The starting design is an 83-residue helical minibinder that lays its first two helices against a rodent (Muroidea) phospholipase A2, an enzyme that hydrolyses phospholipids. Nothing was measured at the bench: every structure and outcome here is a computed prediction.

Target sequence: MKLLLLITLLAAGATAHSITRRALWQFRNVIKCTIPGSNPLLEYNNYGCYCGLGGSGTPVDELDRCCQTHDNCYTQAKKLKDCKVLIDNPYTNSYSFTCSGNVVTCSAKNNACEDFICNCDREAAICFSKAPYNKENKGIKC

Starting binder sequence: SAEKALRTLEEMRQFVRELREETMAVPKVSRQDIDSVILFLQMERADLIRFRDEHAPDNPEIRALVNEIVSMIDEFLAELRAL

Computed backbone of the complex, before any changes:
């Protein structure tokens, strides 16, 4: 019930909805720019209370706080009128960025929603790069 | 636009290739991490098929590229399930 309701609220469109994920491959690419050699889908998924799908409870460490902040940033993005298009159509509405010297620059050609989401991802990657990785917090139950 | 969709799909194809290389290069991948990658791939596969059918029913180039990526995902899923 709760997860299905959340999925329905994230998927905006004129037809019956399945889960529509944002361009998670772009977030992975942003992280790889900032942290070369990382395996983001293996390392930053299913970590703590907030890294991965969903989120509840008290963040368990600095890295988990990065994920909570990123989740909150996306929650704010969903309140922007034009951001539902990115949620519904990940293959036609994704942000652009460039990588130079391990620094992400969000493209000036991004619209307001794309720019907001790009900066959510950019700041999360910076946060991840500074936080200790505590292996014992992988796969915990919150 | 069709042009932007093709570029995004090309990026997705490269992403699937790189994810496979990175995942298979890890010496000891936990069952939990394998299951997480499987779940992620299943969700992306479903989204690709929905995009193909709802937004590109009459575009053979987009349909062919989506079908290629789905095939790559299915091969990768088979590899993960064998671990």
């Amino acid at each position: 019930m709760k997860l299905l309701l959340l999925i329905t609220l994230l998927a905006a469109g004129a037809t019956a909805h399945s889960i529509t994920r944002r361009a998670l491959w772009q977030f992975r690419n942003v992280i790889k720019c900032t942290i070369p050699g990382s395996n983001p889908l293996l390392e930053y998924n299913n970590y703590g209370c907030y890294c991965g799908l969903g989120g509840s409870g008290t963040p368990v460490d600095e890295l988990d706080r990065c994920c909570q902040t990123h989740d909150n940033c996306y929650t704010q993005a969903k309140k922007l009128k034009d951001c539902k298009v990115l949620i519904d159509n990940p293959y036609t509405n994704s942000y652009s960025f460039t990588c130079s010297g391990n620094v992400v620059t969000c493209s000036a050609k991004n619209n307001a929603c794309e720019d907001f989401i790009c900066n959510c991802d950019r700041e999360a990657a910076i946060c991840f790069s500074k936080a200790p990785y505590n292996k014992e917090n992988k796969g915990i139950k919150c | 636009s069709a042009e932007k969709a093709l570029r995004t799909l090309e990026e997705m194809r490269q992403f699937v290739r790189e994810l496979r290389e990175e995942t298979m290069a890890v010496p000891k991948v936990s069952r939990q991490d394998i299951d997480s990658v499987i779940l992620f791939l299943q969700m992306e596969r479903a989204d690709l098929i929905r995009f193909r059918d709802e937004h590109a029913p009459d575009n053979p180039e987009i349909r062919a590229l989506v079908n290629e990526i789905v095939s790559m995902i299915d091969e990768f899923l088979a590899e993960l399930r064998a671990l």

In helix 1, binder residues T8, M12, F15 and L19 cover a hydrophobic surface that includes the target's W25, L41 and Y91, while E18 and E22 pair with target R28. Helix 2 sets F40 against target L24 and L41, and gathers E44, L48 and F51 around target Y91. Near the beginning of that helix, D33 pairs with target K138.

Each mutant carries one swap in the binder and is compared with the working design, the best version so far.

## H55S in helix 2

H55S is predicted to be harmless. The histidine forms a hydrogen bond with target N89, which the shorter serine only grazes. That bond appears to contribute little, but removing it gains nothing, so the working design keeps H55.

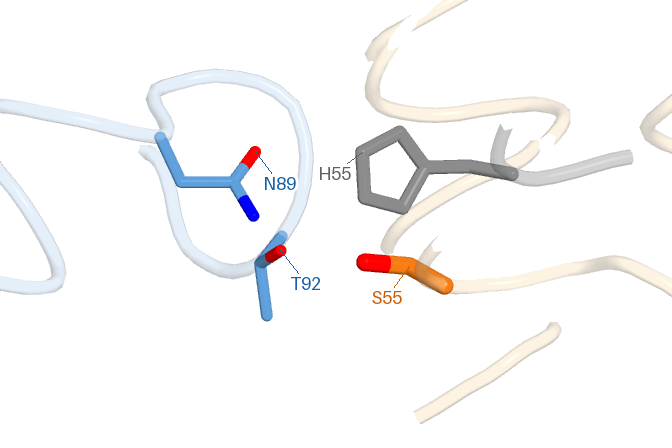
H55S beside target N89 and T92, with the old side chain in gray, the new one in orange and target residues in blue. In every panel, a dashed line is a polar contact in that particular model; a bond that most other predictions lack is treated as absent in the text.

## E18D in helix 1

The prediction for E18D is neutral, and E18 stays. Aspartate keeps the negative charge but is one methylene shorter, and the salt bridge to target R28 lapses. Binder E22 also pairs with that arginine, which may soften the loss.

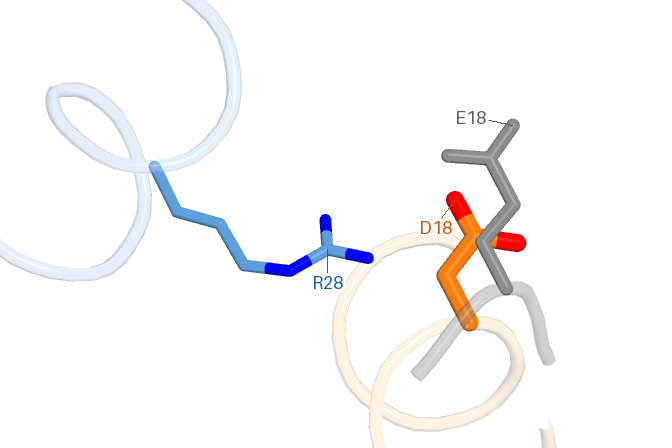
E18D shown with target R28.

## E44M in helix 2

The swap E44M comes out as harmless in the model and is not carried forward. Methionine gives up the glutamate's hydrogen bond to target Y91 and hardly meets the ring. Binder D47 now rests against that tyrosine, perhaps compensating.

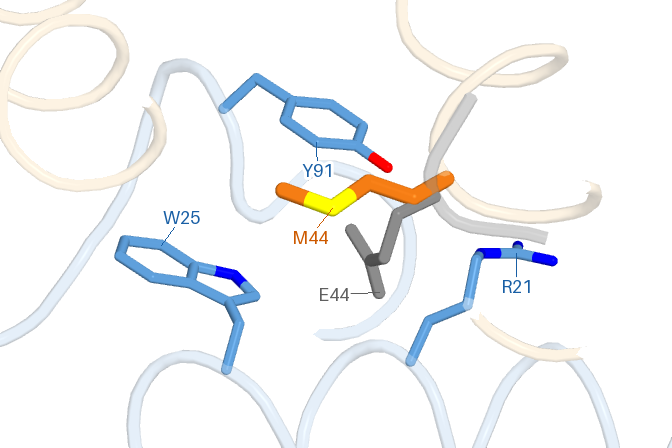
E44M with target R21, W25 and Y91.

## D33E in helix 2

D33E makes no appreciable predicted difference, so D33 remains. The aspartate's salt bridge to target K138 gives way to glancing contact with K138 and L42. This particular bridge seems dispensable, at least while the side chain stays acidic.

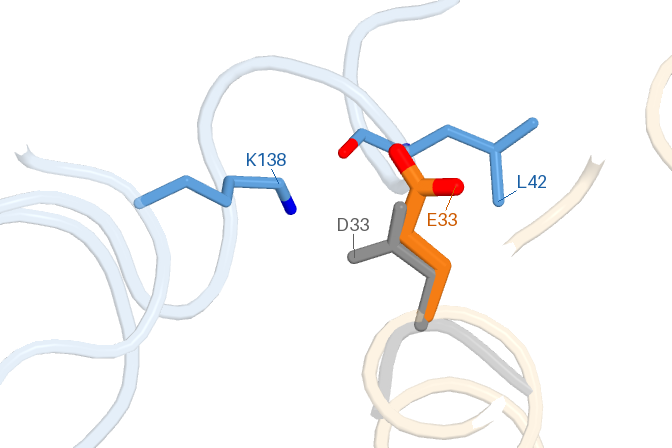
D33E alongside target L42 and K138.

## L48A in helix 2

Trimming the side chain with L48A is predicted to be harmless. Alanine loses most of the leucine's packing against target Y91, and binder E44 loses its hydrogen bond to the same residue. Neither contact looks essential. The working design is unchanged.

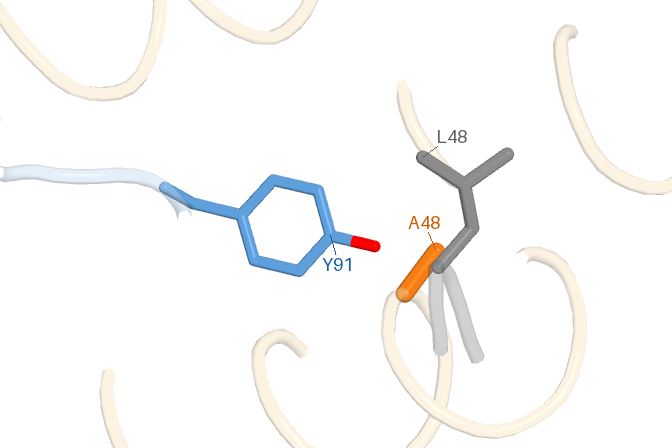
L48A next to target Y91.

## H55K in helix 2

The model treats H55K as neutral, leaving H55 in place. Like serine, lysine trades the hydrogen bond to target N89 for a faint contact. Two such different replacements faring alike suggests a permissive position.

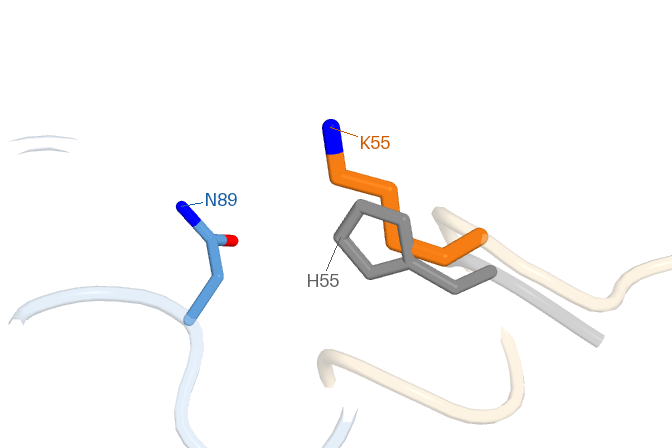
H55K shown with target N89.

## L48I in helix 2

L48I is computed to be harmless and is set aside. Isoleucine lies against target Y91 as leucine does, and binder E11 picks up contact with target W25. An added contact does not necessarily make a better design.

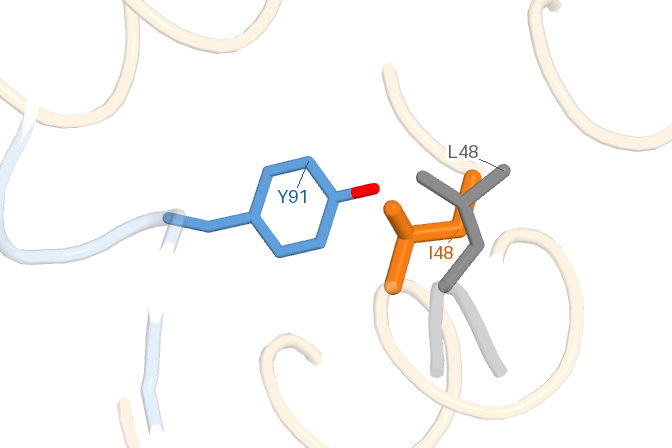
L48I beside target Y91.

## D33I in helix 2

D33I is predicted to be severely harmful, and the working design keeps its aspartate. D33 pairs with target K138, but the mutant cannot be placed reliably on the target, so there are no new contacts to interpret. Since glutamate loses the same bridge without penalty, the likelier problem is a branched, nonpolar side chain at a site that suits a polar one.

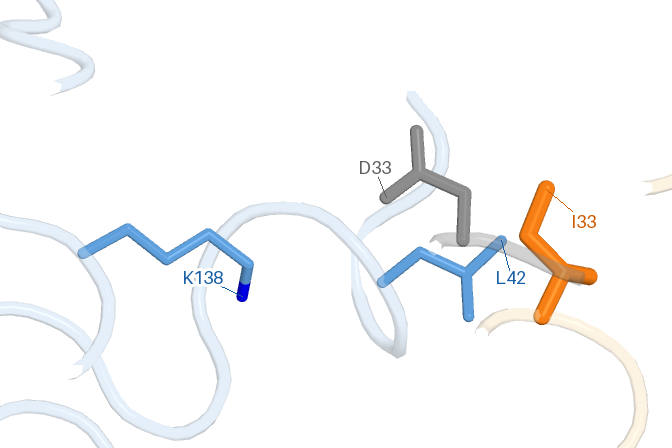
D33I with target L42 and K138.

## V37F in helix 2

V37F is predicted to be helpful. Valine scarcely reaches target L42, whereas phenylalanine packs against both L41 and L42. Binder Q32 also gains a backbone hydrogen bond to target N46. The larger ring plausibly buries leucine surface that valine leaves uncovered, and this mutant becomes the working design.

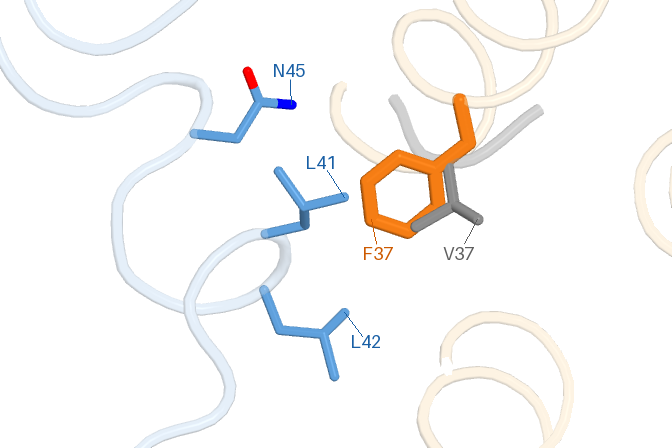
V37F among target L41, L42 and N45.

## E22Y in helix 1

In the model, E22Y is very harmful. The glutamate forms salt bridges with target R28 and K32 and leans on N39, and tyrosine exchanges all of this for packing against target L42. A neutral ring is apparently a poor substitute for a carboxylate that serves two positive charges. E22 is retained.

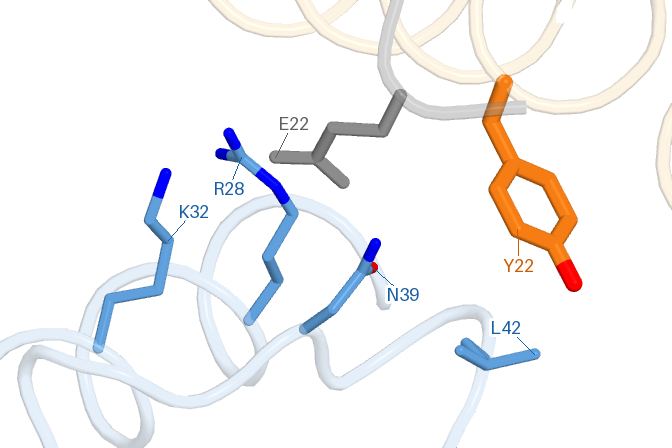
E22Y with target R28, K32, N39 and L42.

## K4Y in helix 1

The predicted effect of K4Y is harmful, so K4 stays. Lysine forms a salt bridge with target E114 and a hydrogen bond to the backbone of S94. Tyrosine keeps that bond, adds another to the backbone of target P90 and lies along T92, N93 and S94. Losing the positive charge may outweigh this broader contact.

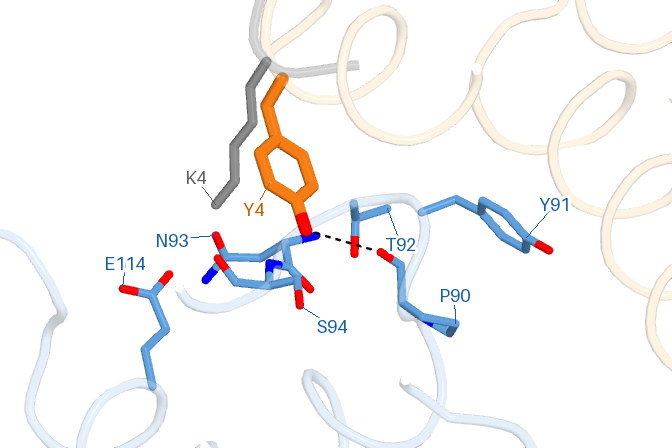
K4Y shown with target P90 through S94 and E114.

## E44R in helix 2

Reversing the charge with E44R is predicted to be harmful, and the swap is dropped. Arginine loses the hydrogen bond to target Y91 and only brushes T20 and Y91. Elsewhere, binder K4 loses its bond to target S94, and binder T8 comes off target W25. Methionine is tolerated without the Y91 bond, so the cause may be a bulky positive group near the target's R21 and R22.

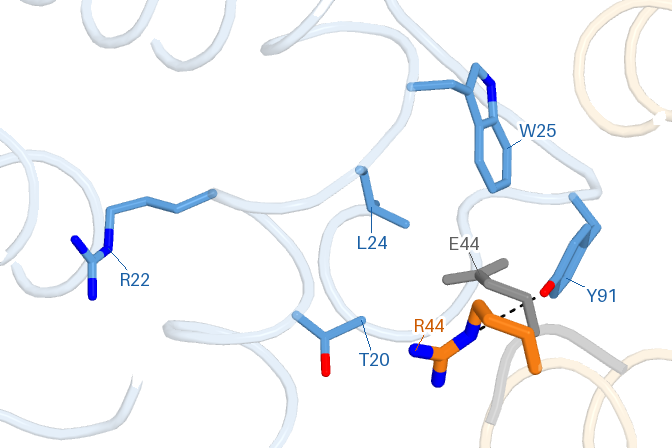
E44R with target T20, R22, L24, W25 and Y91.

## M12V in helix 1

M12V is helpful by prediction and joins V37F in the working design. Both side chains pack against target W25 and Y91, so the contacts do not explain the gain. One possibility is that compact valine fits these rings while giving up less freedom of movement than flexible methionine.

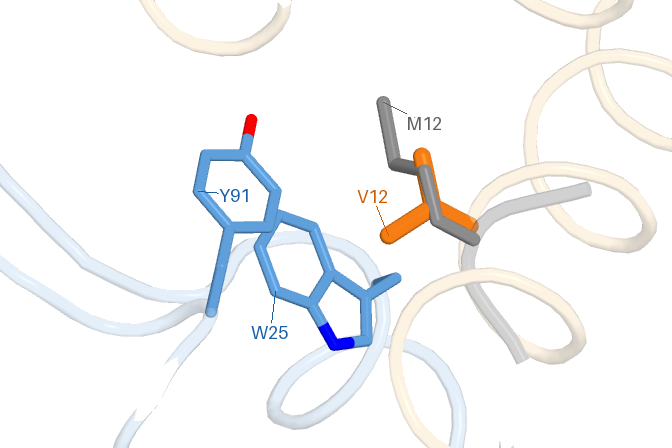
M12V beside target W25 and Y91.

## L19W in helix 1

The model finds L19W helpful, and it is carried forward. Tryptophan sits on target L41, as leucine does. Around it, binder V26 and D33 gain contact with target L42, while binder E22 and D47 let go of target N39 and Y91, respectively. The benefit may come from the broader indole ring or from closer seating over the target's leucine pair.

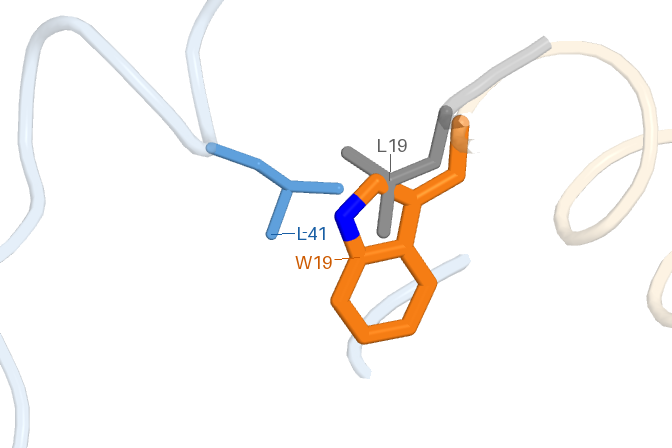
L19W next to target L41.

## V12G in helix 1

Removing the side chain with V12G is predicted to be harmful. Valine packs against target W25 and Y91, but glycine holds no consistent contact. New contacts from binder L9 and D47 to target Y91, and from binder D33 to target N45, do not make up the difference. Glycine probably leaves a gap and may loosen the helix, so V12 remains.

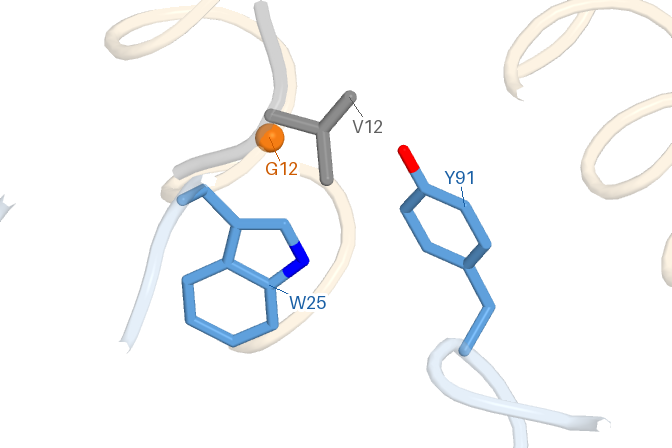
V12G with target W25 and Y91.

## F51D in helix 2

For F51D, the computed outcome is strongly harmful. Phenylalanine covers target Y91 and T92, whereas aspartate meets P90 and Y91. Binder T8, L9 and E11 gain contacts at target Y91 or W25, but binder V12 and E44 lose theirs with Y91, and binder D33 leaves target L42. A small charged group likely cannot replace the ring's nonpolar surface and is costly to strip of water. F51 is kept.

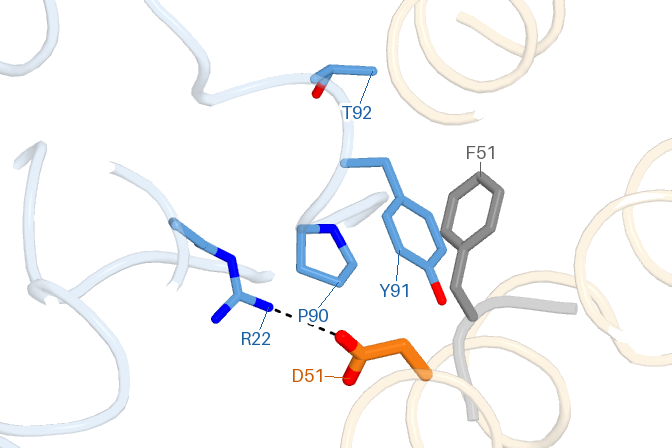
F51D among target R22, P90, Y91 and T92.

## F40M in helix 2

F40M is predicted to be harmless and is not adopted. In the working design, the ring touches target L24, N45 and L53, and methionine retains only L53. New packing of binder Q32 against target G139, and of binder D47 against target Y91, may offset the smaller footprint.

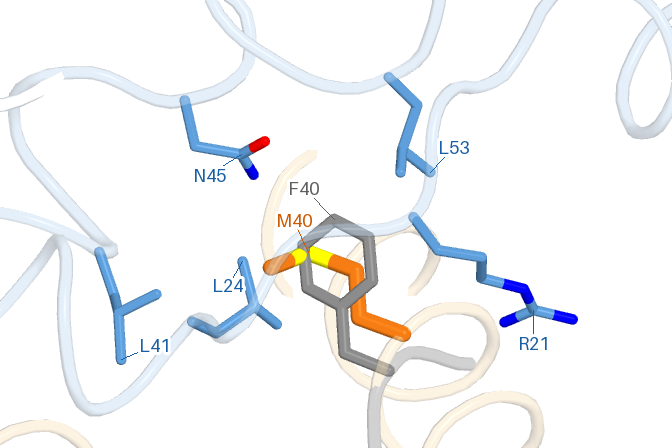
F40M with target R21, L24, L41, N45 and L53.

## What this target wants from a binder

The best design combines V37F, M12V and L19W, and is predicted to be far better than the starting one.

Final binder sequence: SAEKALRTLEEVRQFVREWREETMAVPKVSRQDIDSFILFLQMERADLIRFRDEHAPDNPEIRALVNEIVSMIDEFLAELRAL

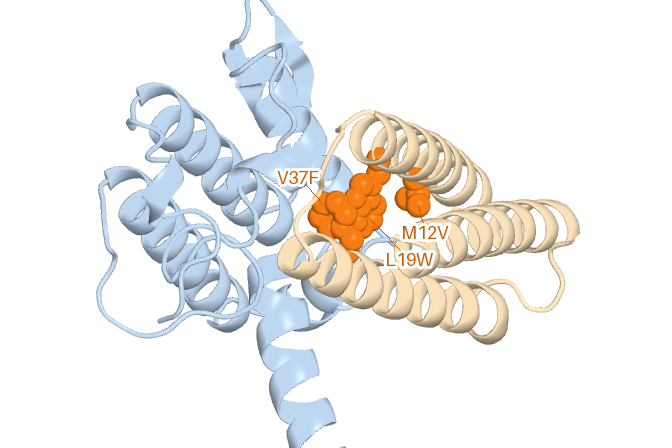
The final complex, with the target in pale blue, the binder in pale orange and the side chains from M12V, L19W and V37F as orange spheres.

The predictions favor good coverage of two hydrophobic patches. At target L41 and L42, they prefer large aromatics, the binder's W19 and F37, to the smaller aliphatic residues they replace. At target W25 and Y91, fit seems to matter more than bulk: binder position 12 does better with valine than with methionine or glycine, while position 51 strongly prefers phenylalanine to aspartate. Binder F15 links the two patches, although no mutant tests it.

Around these patches, the predictions favor a glutamate at binder position 22, facing target R28 and K32, an acidic residue at 33, near target K138, and lysine over tyrosine at 4. Binder positions 18, 40, 48 and 55 tolerate the swaps tried, and 44 accepts methionine. The changes to avoid are replacing the charged residues at 4, 22 or 33 with bulky neutral ones, putting arginine at 44, and stripping the nonpolar side chain from 12 or 51.